# Binding a GCN5-related N-acetyltransferase, one mutant at a time

The surface this binder covers runs along a target helix rich in alanine and other nonpolar residues, and extends onto neighboring strands and a loop bearing a phenylalanine. Charged side chains lie around it. The target is a GCN5-related N-acetyltransferase from Terriglobia, and the binder is a helical minibinder of 94 residues.

Target sequence: MRLEPLSIAAAPALLAMMRLMQIDDPWSVPFDEARALAAVELMLRNPNFGLAWFLEHDGRHIGYIVLSWDYSLEYGGRNAWVDEFFIFSEFRGKGFGAQALELFEQEALAAGATAIHLGVNPGNPAEHLYRRSGFVGHQRYLMTKFLS

Starting design: GKLTPEELKKAFEEMKKEALEALKNGDKKKAAEAISKFVDKISGKLSAKSVKSLKEYIEGASSELLLLIIYVFEAFVKSGKHDLEVIEVAFKVD

In silico complex, binder last:
């Protein structure tokens, strides 16, 4: 497996995969295709916001992963979030998730990140993968206030 | 293809309706057939090798991948340019 960087030309293809992901793992907010496409395009033009890759195996895309950059005094500087992470269902349970996270970690480390973060809902089976990959849980709530 | 943008959009919507109904009914083969017919309508914009690769990909695809293919084709149709790059990037075809 390898991470294939997205060019701006890939933005609609990434959007299609994100749309597919909404079926099994929807966002906590409504998925608006136009807003999502604009956000993807802005990120791809501005790598200081984040990075996106196709997950590539045997000459085919099998999913995608997205890094969002963060800065945290608590964790000592530049951090990375696993913002989006999706593997097509037929490629699950074959170790590709762990391989993708290892490659993601290498990208974050190379950029000087001191930690990587993610959110996972209670009961989501992906939690087992994250714990095996070295993620530790928090006792804190994630709270959001919408500003528009 | 020699379809106008409006004819292409109509052909896509007809394919989408047929394919999604087939997937809803669990008829993956019928969905794949509808999608392959749409490939034939845009095949004049693709190399013969790319058409063959796409049809093989569609024939072997799970219901999830067939749905992805529909979403990619929707992005292609909505682009207004009808640039094959969306299809080529998504499916790694020439």
């Amino acid at each position: 497996m390898r991470l294939e960087p997205l060019s701006i030309a890939a933005a609609p293809a990434l959007l299609a995969m994100m749309r597919l992901m909404q079926i099994d793992d929807p966002w906590s907010v409504p998925f608006d295709e136009a807003r999502a496409l604009a956000a993807v395009e802005l990120m791809l033009r501005n790598p200081n916001f984040g990075l996106a890759w196709f997950l590539e195996h045997d000459g085919r895309h099998i999913g995608y992963i997205v890094l969002s950059w963060d800065y945290s005094l608590e964790y000592g500087g530049r951090n990375a979030w696993v913002d989006e992470f999706f593997i097509f269902s037929e490629f699950r349970g074959k170790g590709f998730g762990a391989q993708a996270l290892e490659l993601f970690e290498q990208e974050a480390l190379a950029a000087g990140a001191t930690a990587i973060h993610l959110g996972v809902n209670p009961g989501n089976p992906a939690e087992h993968l994250y714990r095996r990959s070295g993620f530790v849980g928090h006792q804190r709530y994630l709270m959001t206030k919408f500003l528009s | 293809g020699k379809l106008t943008p409006e004819e292409l959009k109509k052909a896509f919507e007809e394919m989408k309706k047929e394919a999604l109904e087939a997937l809803k009914n669990g008829d993956k083969k019928k969905a794949a057939e509808a999608i392959s017919k749409f490939v034939d309508k845009i095949s004049g914009k693709l190399s013969a090798k790319s058409v063959k690769s796409l049809k093989e990909y569609i024939e072997g695809a799970s219901s999830e991948l067939l749905l992805l293919i529909i979403y990619v084709f929707e992005a292609f149709v909505k682009s207004g340019k009808h640039d094959l790059e969306v299809i080529e990037v998504a499916f790694k075809v020439d």

At the start, binder helix 4 lies against target Ala16, Met17, Arg19, Leu20 and Phe88. Helix 5 and the loop after it reach target Ala9, Ala10, Pro12 and the strands around His61. All structures and binding outcomes here are computed predictions, not measurements. Each mutant is made from, and compared with, the best design so far.

## 1. S62P and A90I

Which describes this mutant's predicted binding: better, worse or a tie?

Worse, by a wide margin. Proline at binder loop position 62 gives up serine's hydrogen bond to target Glu90. In helix 5, Ile90 keeps the backbone hydrogen bond to target His61 and meets target Ala13, but binder Glu85, Val86 and Val89 lose their contacts. The bulkier side chain may displace the helix, though either replacement could be responsible. The starting design stays.

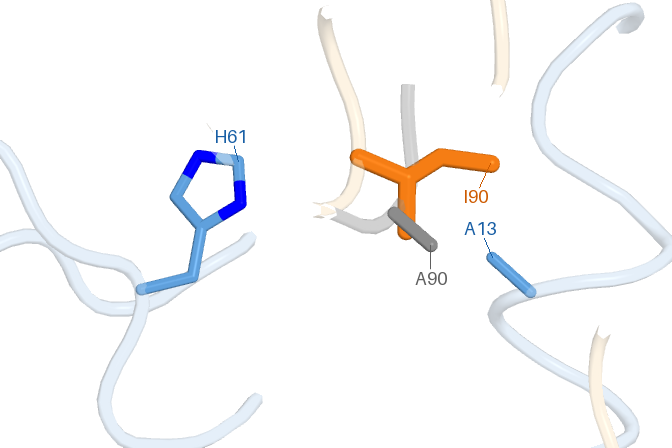
A90I beside target Ala13 and His61, with the old side chain gray, the new one orange and target residues blue. Each close-up shows one of several predicted models, with close polar atoms joined by dashes; the discussion ignores those that don't recur across predictions.

## 2. A75N and E88K

Is this pair neutral as far as predicted binding goes?

No, it is beneficial. In binder helix 4, Ala75 only grazes target Pro12, whereas Asn75 hydrogen-bonds to its backbone. Binder position 88, in helix 5, has no lasting target contact as glutamate or lysine. The new bond is a plausible explanation, but this mutant does not separate the replacements. Both are carried forward.

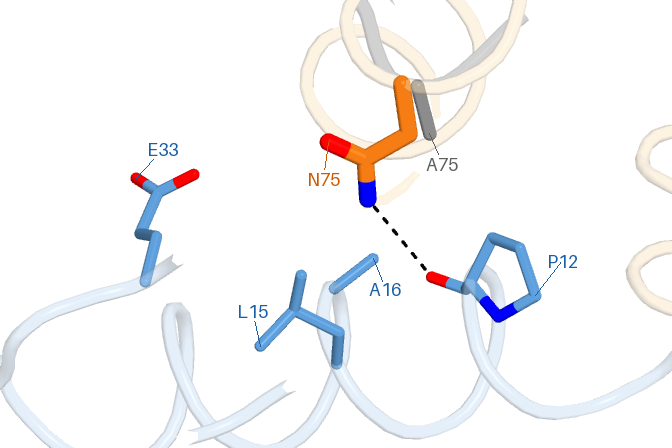
A75N with target Pro12, Leu15, Ala16 and Glu33.

## 3. N75D

Does N75D give better predicted affinity than the best design so far has?

No, predicted affinity is far poorer. Binder Asp75 still touches target Pro12, but the hydrogen bond is gone. Asparagine's amide can donate a hydrogen bond to a backbone carbonyl, while the similarly sized, charged aspartate cannot. This suggests that the site favors a donor and tolerates negative charge poorly. Asn75 stays.

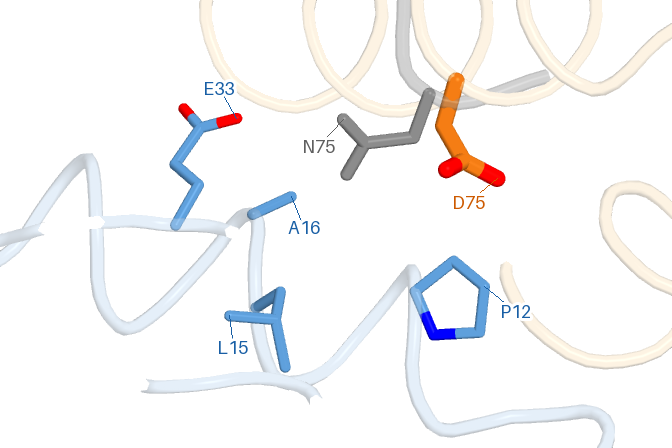
N75D with target Pro12, Leu15, Ala16 and Glu33.

## 4. S53W and E85F

Is this mutant predicted to bind better than, worse than or the same as the best design so far?

Worse. Ser53 in binder helix 3 and Glu85 in helix 5 only brush target Arg60 and Ala9, respectively, and their aromatic replacements rest against those same residues. The added contacts do not explain the decline, but they show that touching more of the target need not help. Neither replacement is kept.

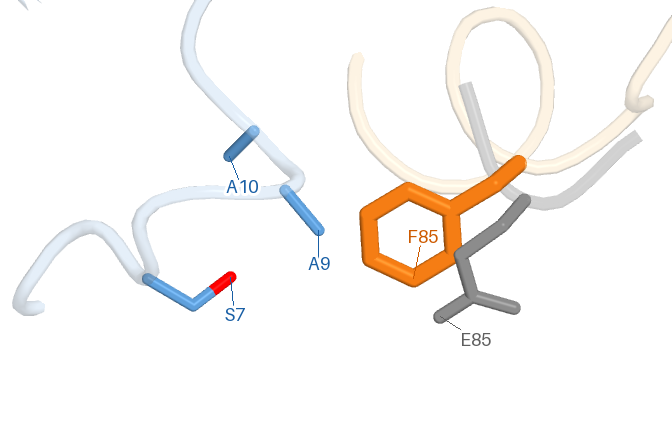
E85F near target Ser7, Ala9 and Ala10.

## 5. L68F

True or false: L68F changes predicted binding very little.

False; predicted binding improves. Leu68, in binder helix 4, sits against target Ala16, Met17 and Phe88, and phenylalanine keeps those partners. Its larger, flat ring probably fills this nonpolar patch more completely and may suit the neighboring aromatic ring. L68F joins the best design so far.

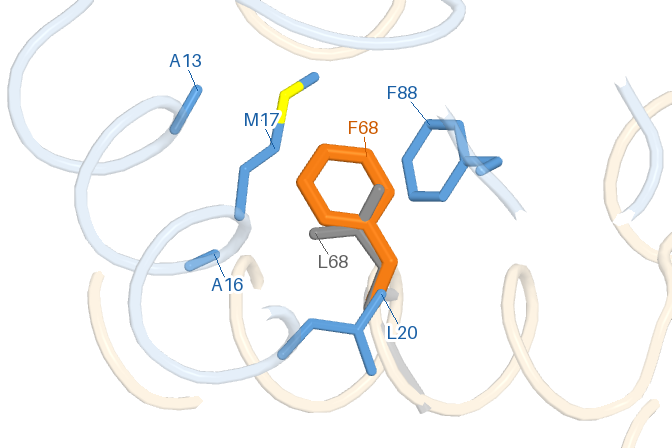
L68F among target Ala13, Ala16, Met17, Leu20 and Phe88.

## 6. S50T and Y71F

How would these replacements change the modelled interaction with the target?

They likely wouldn't change it. Position 50 in binder helix 3 makes no consistent contact before or after. In helix 4, Phe71 lies against target Ala16, Arg19 and Leu20 just as tyrosine does, suggesting that the ring matters more than its hydroxyl. The pair is not adopted.

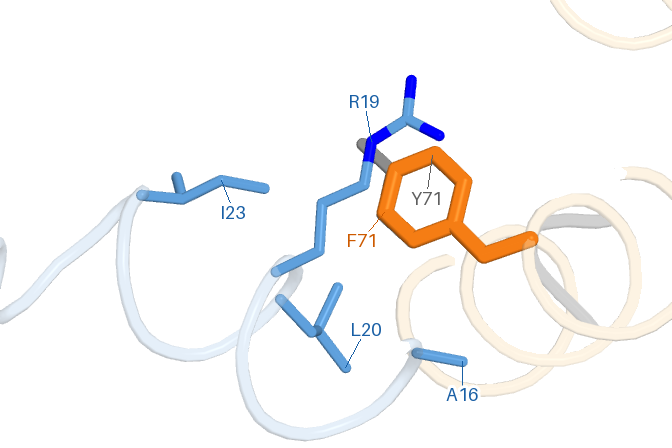
Y71F with target Ala16, Arg19, Leu20 and Ile23.

## 7. Y71F and L84T

Would you tag this mutant's predicted binding as better, worse or a tie?

A tie. Binder Phe71 again preserves the contacts with target Ala16, Arg19 and Leu20, while position 84 in helix 5 stays out of the interface as leucine or threonine. The tyrosine hydroxyl again looks dispensable, but the mutant offers no gain and is set aside.

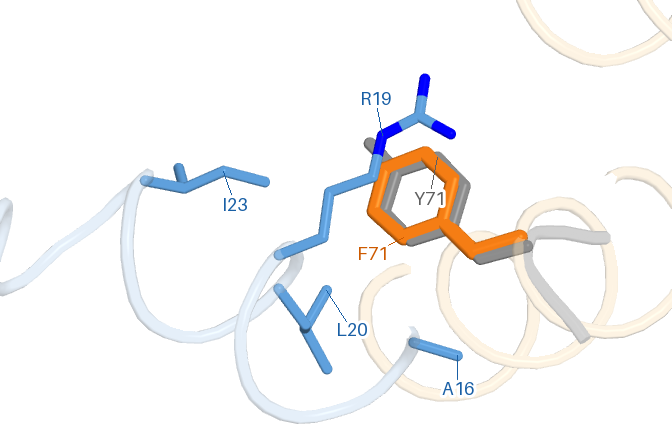
Y71F in this mutant, beside target Ala16, Arg19, Leu20 and Ile23.

## 8. S53A

Is S53A a neutral replacement for computed binding?

Yes, neutral. In this design, neither serine nor alanine at position 53 of binder helix 3 holds a contact with the target, so removing the hydroxyl has little to disturb. Ser53 remains.

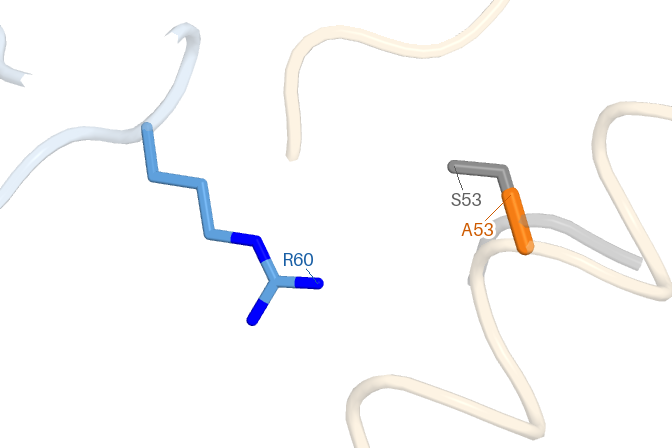
S53A near target Arg60.

## 9. S62W and V86Y

Does this pair raise the expected affinity above that of the best design so far?

No, expected affinity is about equal. Binder Trp62 trades the loop's hydrogen bond to target Glu90 for packing against target Phe88, Glu90 and Phe91. In helix 5, Tyr86 keeps valine's contact with target Pro12 and also reaches Ala9. The extra packing may merely offset the lost bond. Neither replacement is retained.

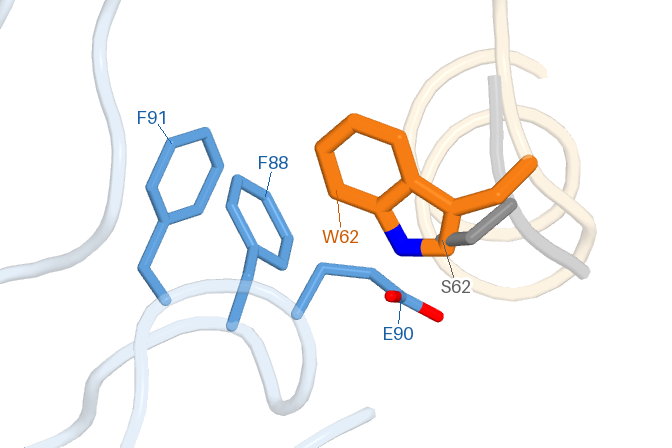
S62W with target Phe88, Glu90 and Phe91.

## 10. K17A and L65Q

Can you tell whether predicted binding is better, worse or the same with this pair?

About the same. In binder helix 4, Gln65 touches target Phe88 and Glu90 as leucine does, and adds a hydrogen bond to Glu90. Such a bond may earn little because both partners must give up bonds to water. Position 17 in binder helix 1 does not engage the target in either form. The best design so far is unchanged.

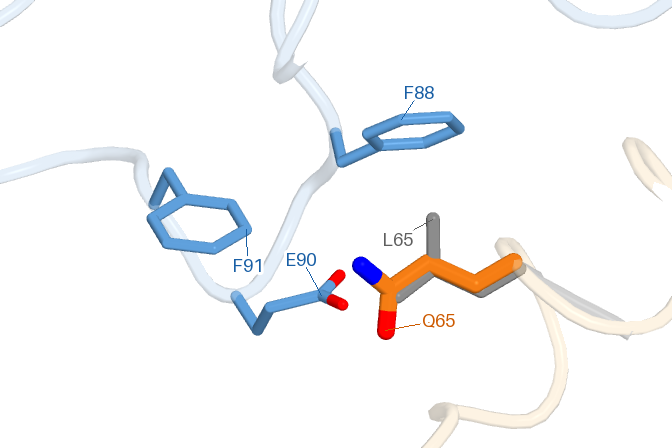
L65Q with target Phe88, Glu90 and Phe91.

## 11. L65I and K92F

True or false: this pair makes very little difference to predicted binding.

True. Binder Ile65 keeps the contact with target Phe88 but lets go of Glu90. In the binder's end loop, Phe92 preserves lysine's packing along target Glu56, Gly59, Arg60 and His61. It loses a salt bridge to target Glu4 but also removes a positive charge near target Arg2, and these effects may cancel. The pair is not kept.

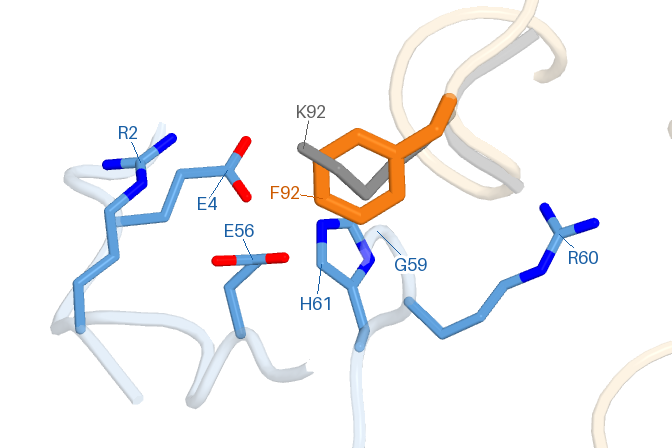
K92F with target Arg2, Glu4, Glu56, Gly59, Arg60 and His61.

## 12. A90E and F91H

How would these replacements affect the predicted interaction?

They would weaken it greatly. In binder helix 5, Ala90 makes a backbone hydrogen bond to target His61, while glutamate there finds no stable partner. Binder Lys92 also loses touch with His61, and binder position 91 has no regular contact either way. The larger, charged residue at 90 may fit poorly, or F91H may unsettle the helix. Both are discarded.

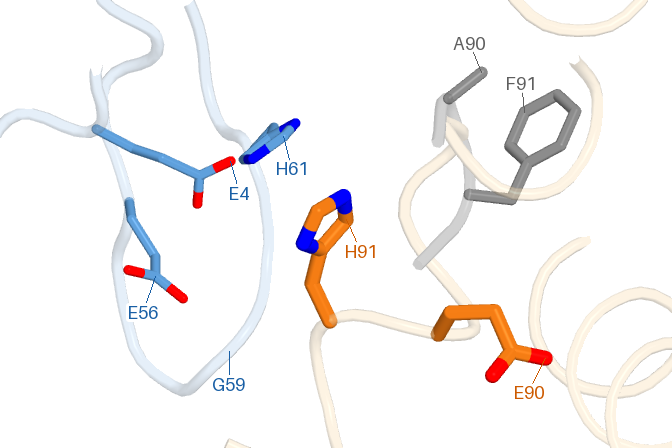
A90E and F91H, with the old binder laid onto the new pose, near target Glu4, Glu56, Gly59 and His61.

## 13. Y71R

Better, worse or a tie: which fits the predicted binding of Y71R?

Far worse. Binder Tyr71 covers target Ala16, Arg19 and Leu20. Arginine retains the packing only at Ala16 and puts a positive charge beside Arg19, which also loses its salt bridge to binder Glu74. A new salt bridge from Arg71 to target Glu33 apparently cannot repay the lost packing and the repulsion. Tyr71 stays.

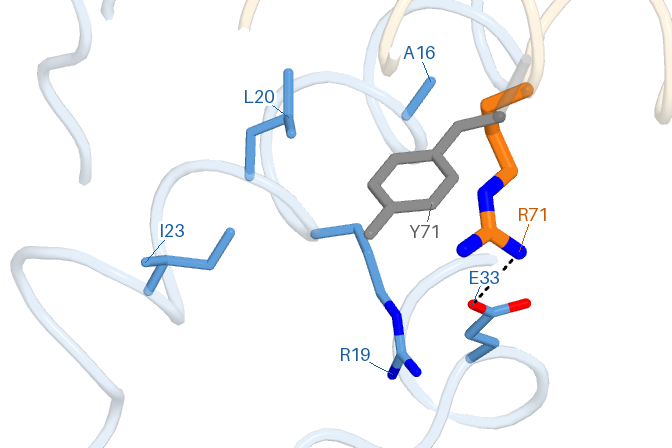
Y71R with target Ala16, Arg19, Leu20, Ile23 and Glu33.

## 14. Y57Q and E64Q

Is this pair neutral for modelled binding?

No, it is detrimental. In binder helix 3, Gln57 still meets target Arg60, though without an aromatic face. In helix 4, Gln64 turns a like-charge approach to target Asp24 into a hydrogen bond and also bonds to target Arg92. It keeps glutamate's bond to the backbone of target Ser89 but loses the one to its side chain. That loss, or the missing ring at 57, may outweigh the gains. Neither replacement is adopted.

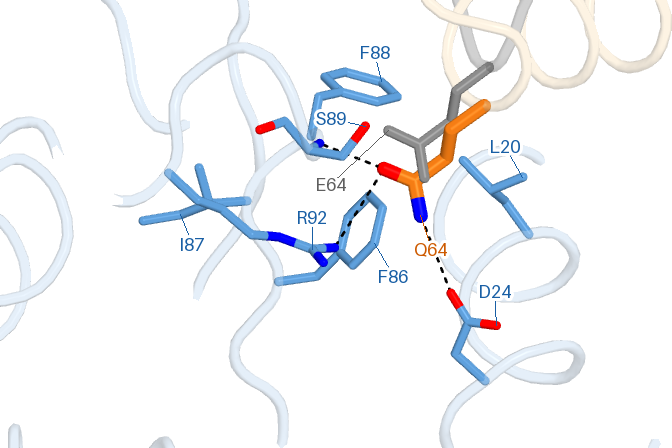
E64Q with target Leu20, Asp24, Phe88, Ser89 and Arg92.

## 15. S50T and I69A

Does this mutant have better predicted affinity than the best design so far?

Yes, predicted affinity is better. Neither position 50 in binder helix 3 nor position 69 in helix 4 holds a target contact, before or after, so direct contacts do not explain it. Binder Phe68 does gain contact with target Leu20, perhaps because a smaller neighbor lets helix 4 settle differently. Neither replacement is tested alone, and both are carried forward.

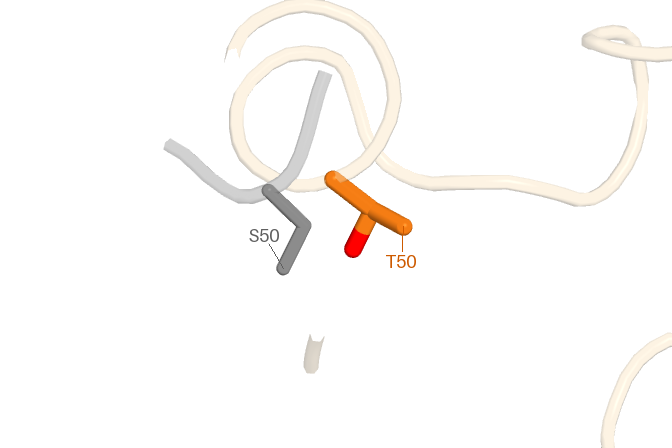
S50T, with no target residue close enough to be drawn.

## 16. L65F and N75K

Is binding expected to be better, worse or the same with these replacements?

Worse. Binder Phe65 stays against target Phe88 but loses leucine's contact with Glu90. Binder Lys75 leaves target Pro12, giving up the hydrogen bond to its backbone, and forms a salt bridge with target Glu33. Lysine can donate hydrogen bonds but may be too long for this one, although L65F could share the blame. The pair is dropped.

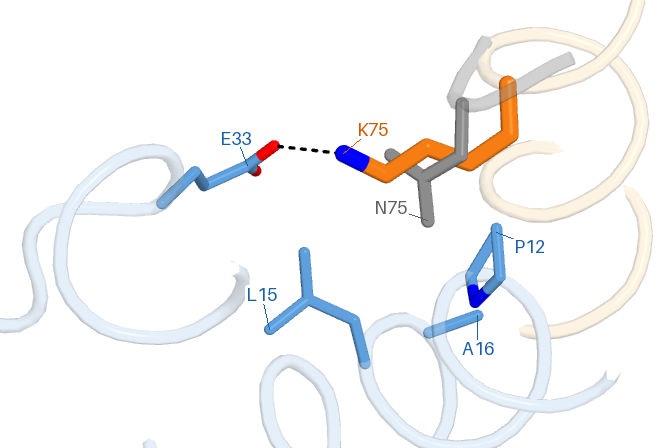
N75K with target Pro12, Leu15, Ala16 and Glu33.

## 17. S62G and Y71N

True or false: these replacements leave computed binding nearly unchanged.

False; computed binding deteriorates. Binder Gly62 still bonds to target Glu90, now through its backbone. Binder Asn71 hydrogen-bonds to target Arg19 and the backbone of Ala16, but lacks tyrosine's reach to Leu20, which binder Glu64 and Phe68 also release. Polar bonds seem a poor exchange for this nonpolar cover, though a more flexible loop may contribute. Neither replacement is kept.

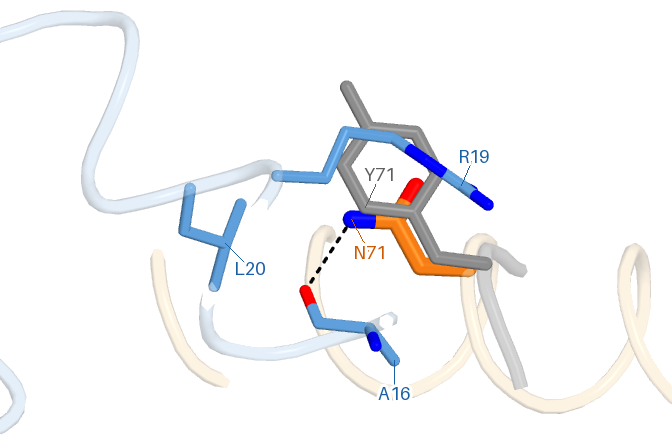
Y71N with target Ala16, Arg19 and Leu20.

## 18. L65M and F68P

What would this pair do to the predicted interaction?

It would weaken it. Binder Met65 touches target Phe88 but no longer Glu90. Binder Pro68 keeps target Ala16, Leu20 and Phe88 while losing Ala13 and Met17. Proline also lacks the backbone hydrogen that helps hold a helix together, which may explain why, farther along, Tyr71 leaves target Leu20 and Asn75 loses its bond to target Pro12. The two effects are not separated, and the mutant is set aside.

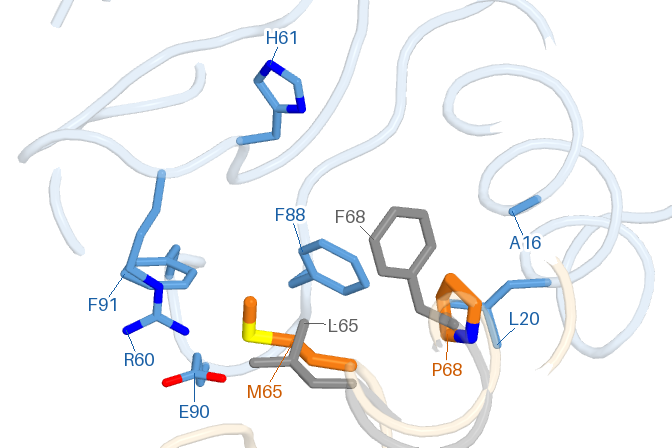
F68P and L65M with target Ala16, Leu20, Arg60, His61, Phe88, Glu90 and Phe91.

## What this target wants from a binder

The best design overall is mutant 15, which carries S50T, L68F, I69A, A75N and E88K. Its predicted binding is far better than the starting design's, and its interface is modelled with confidence.

Final design: GKLTPEELKKAFEEMKKEALEALKNGDKKKAAEAISKFVDKISGKLSAKTVKSLKEYIEGASSELLLFAIYVFENFVKSGKHDLEVIKVAFKVD

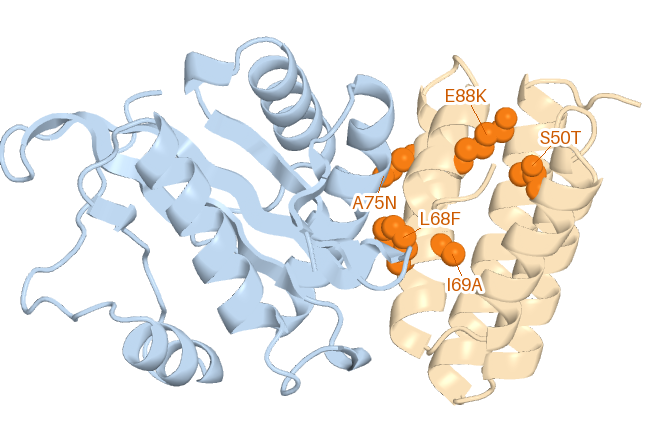
The final complex, with the target pale blue, the binder pale orange and side chains that differ from the start as orange spheres.

The predictions favor an interface carried by binder helix 4. Position 68 does best with phenylalanine against the nonpolar patch around target Ala16, Met17 and Phe88. Position 71 suits tyrosine or phenylalanine lying across target Ala16, Arg19 and Leu20. Position 75 favors asparagine, a short, neutral donor to the backbone of target Pro12.

Evidence from paired replacements is less certain, but supports keeping binder Ala90 small beside target His61, Glu64 bonded to target Ser89, and Tyr57 against target Arg60. Binder positions 65 and 92 appear more tolerant, accepting glutamine or isoleucine at 65 and phenylalanine at 92.

The predictions most clearly disfavor aspartate at binder position 75 and arginine at 71. Mutants with proline at 62 or 68, or a larger residue at 90, also fare poorly. Extra bulk at the edges brings no predicted gain, and new salt bridges or hydrogen bonds do not appear to make up for losing the aromatic packing or the bond to target Pro12.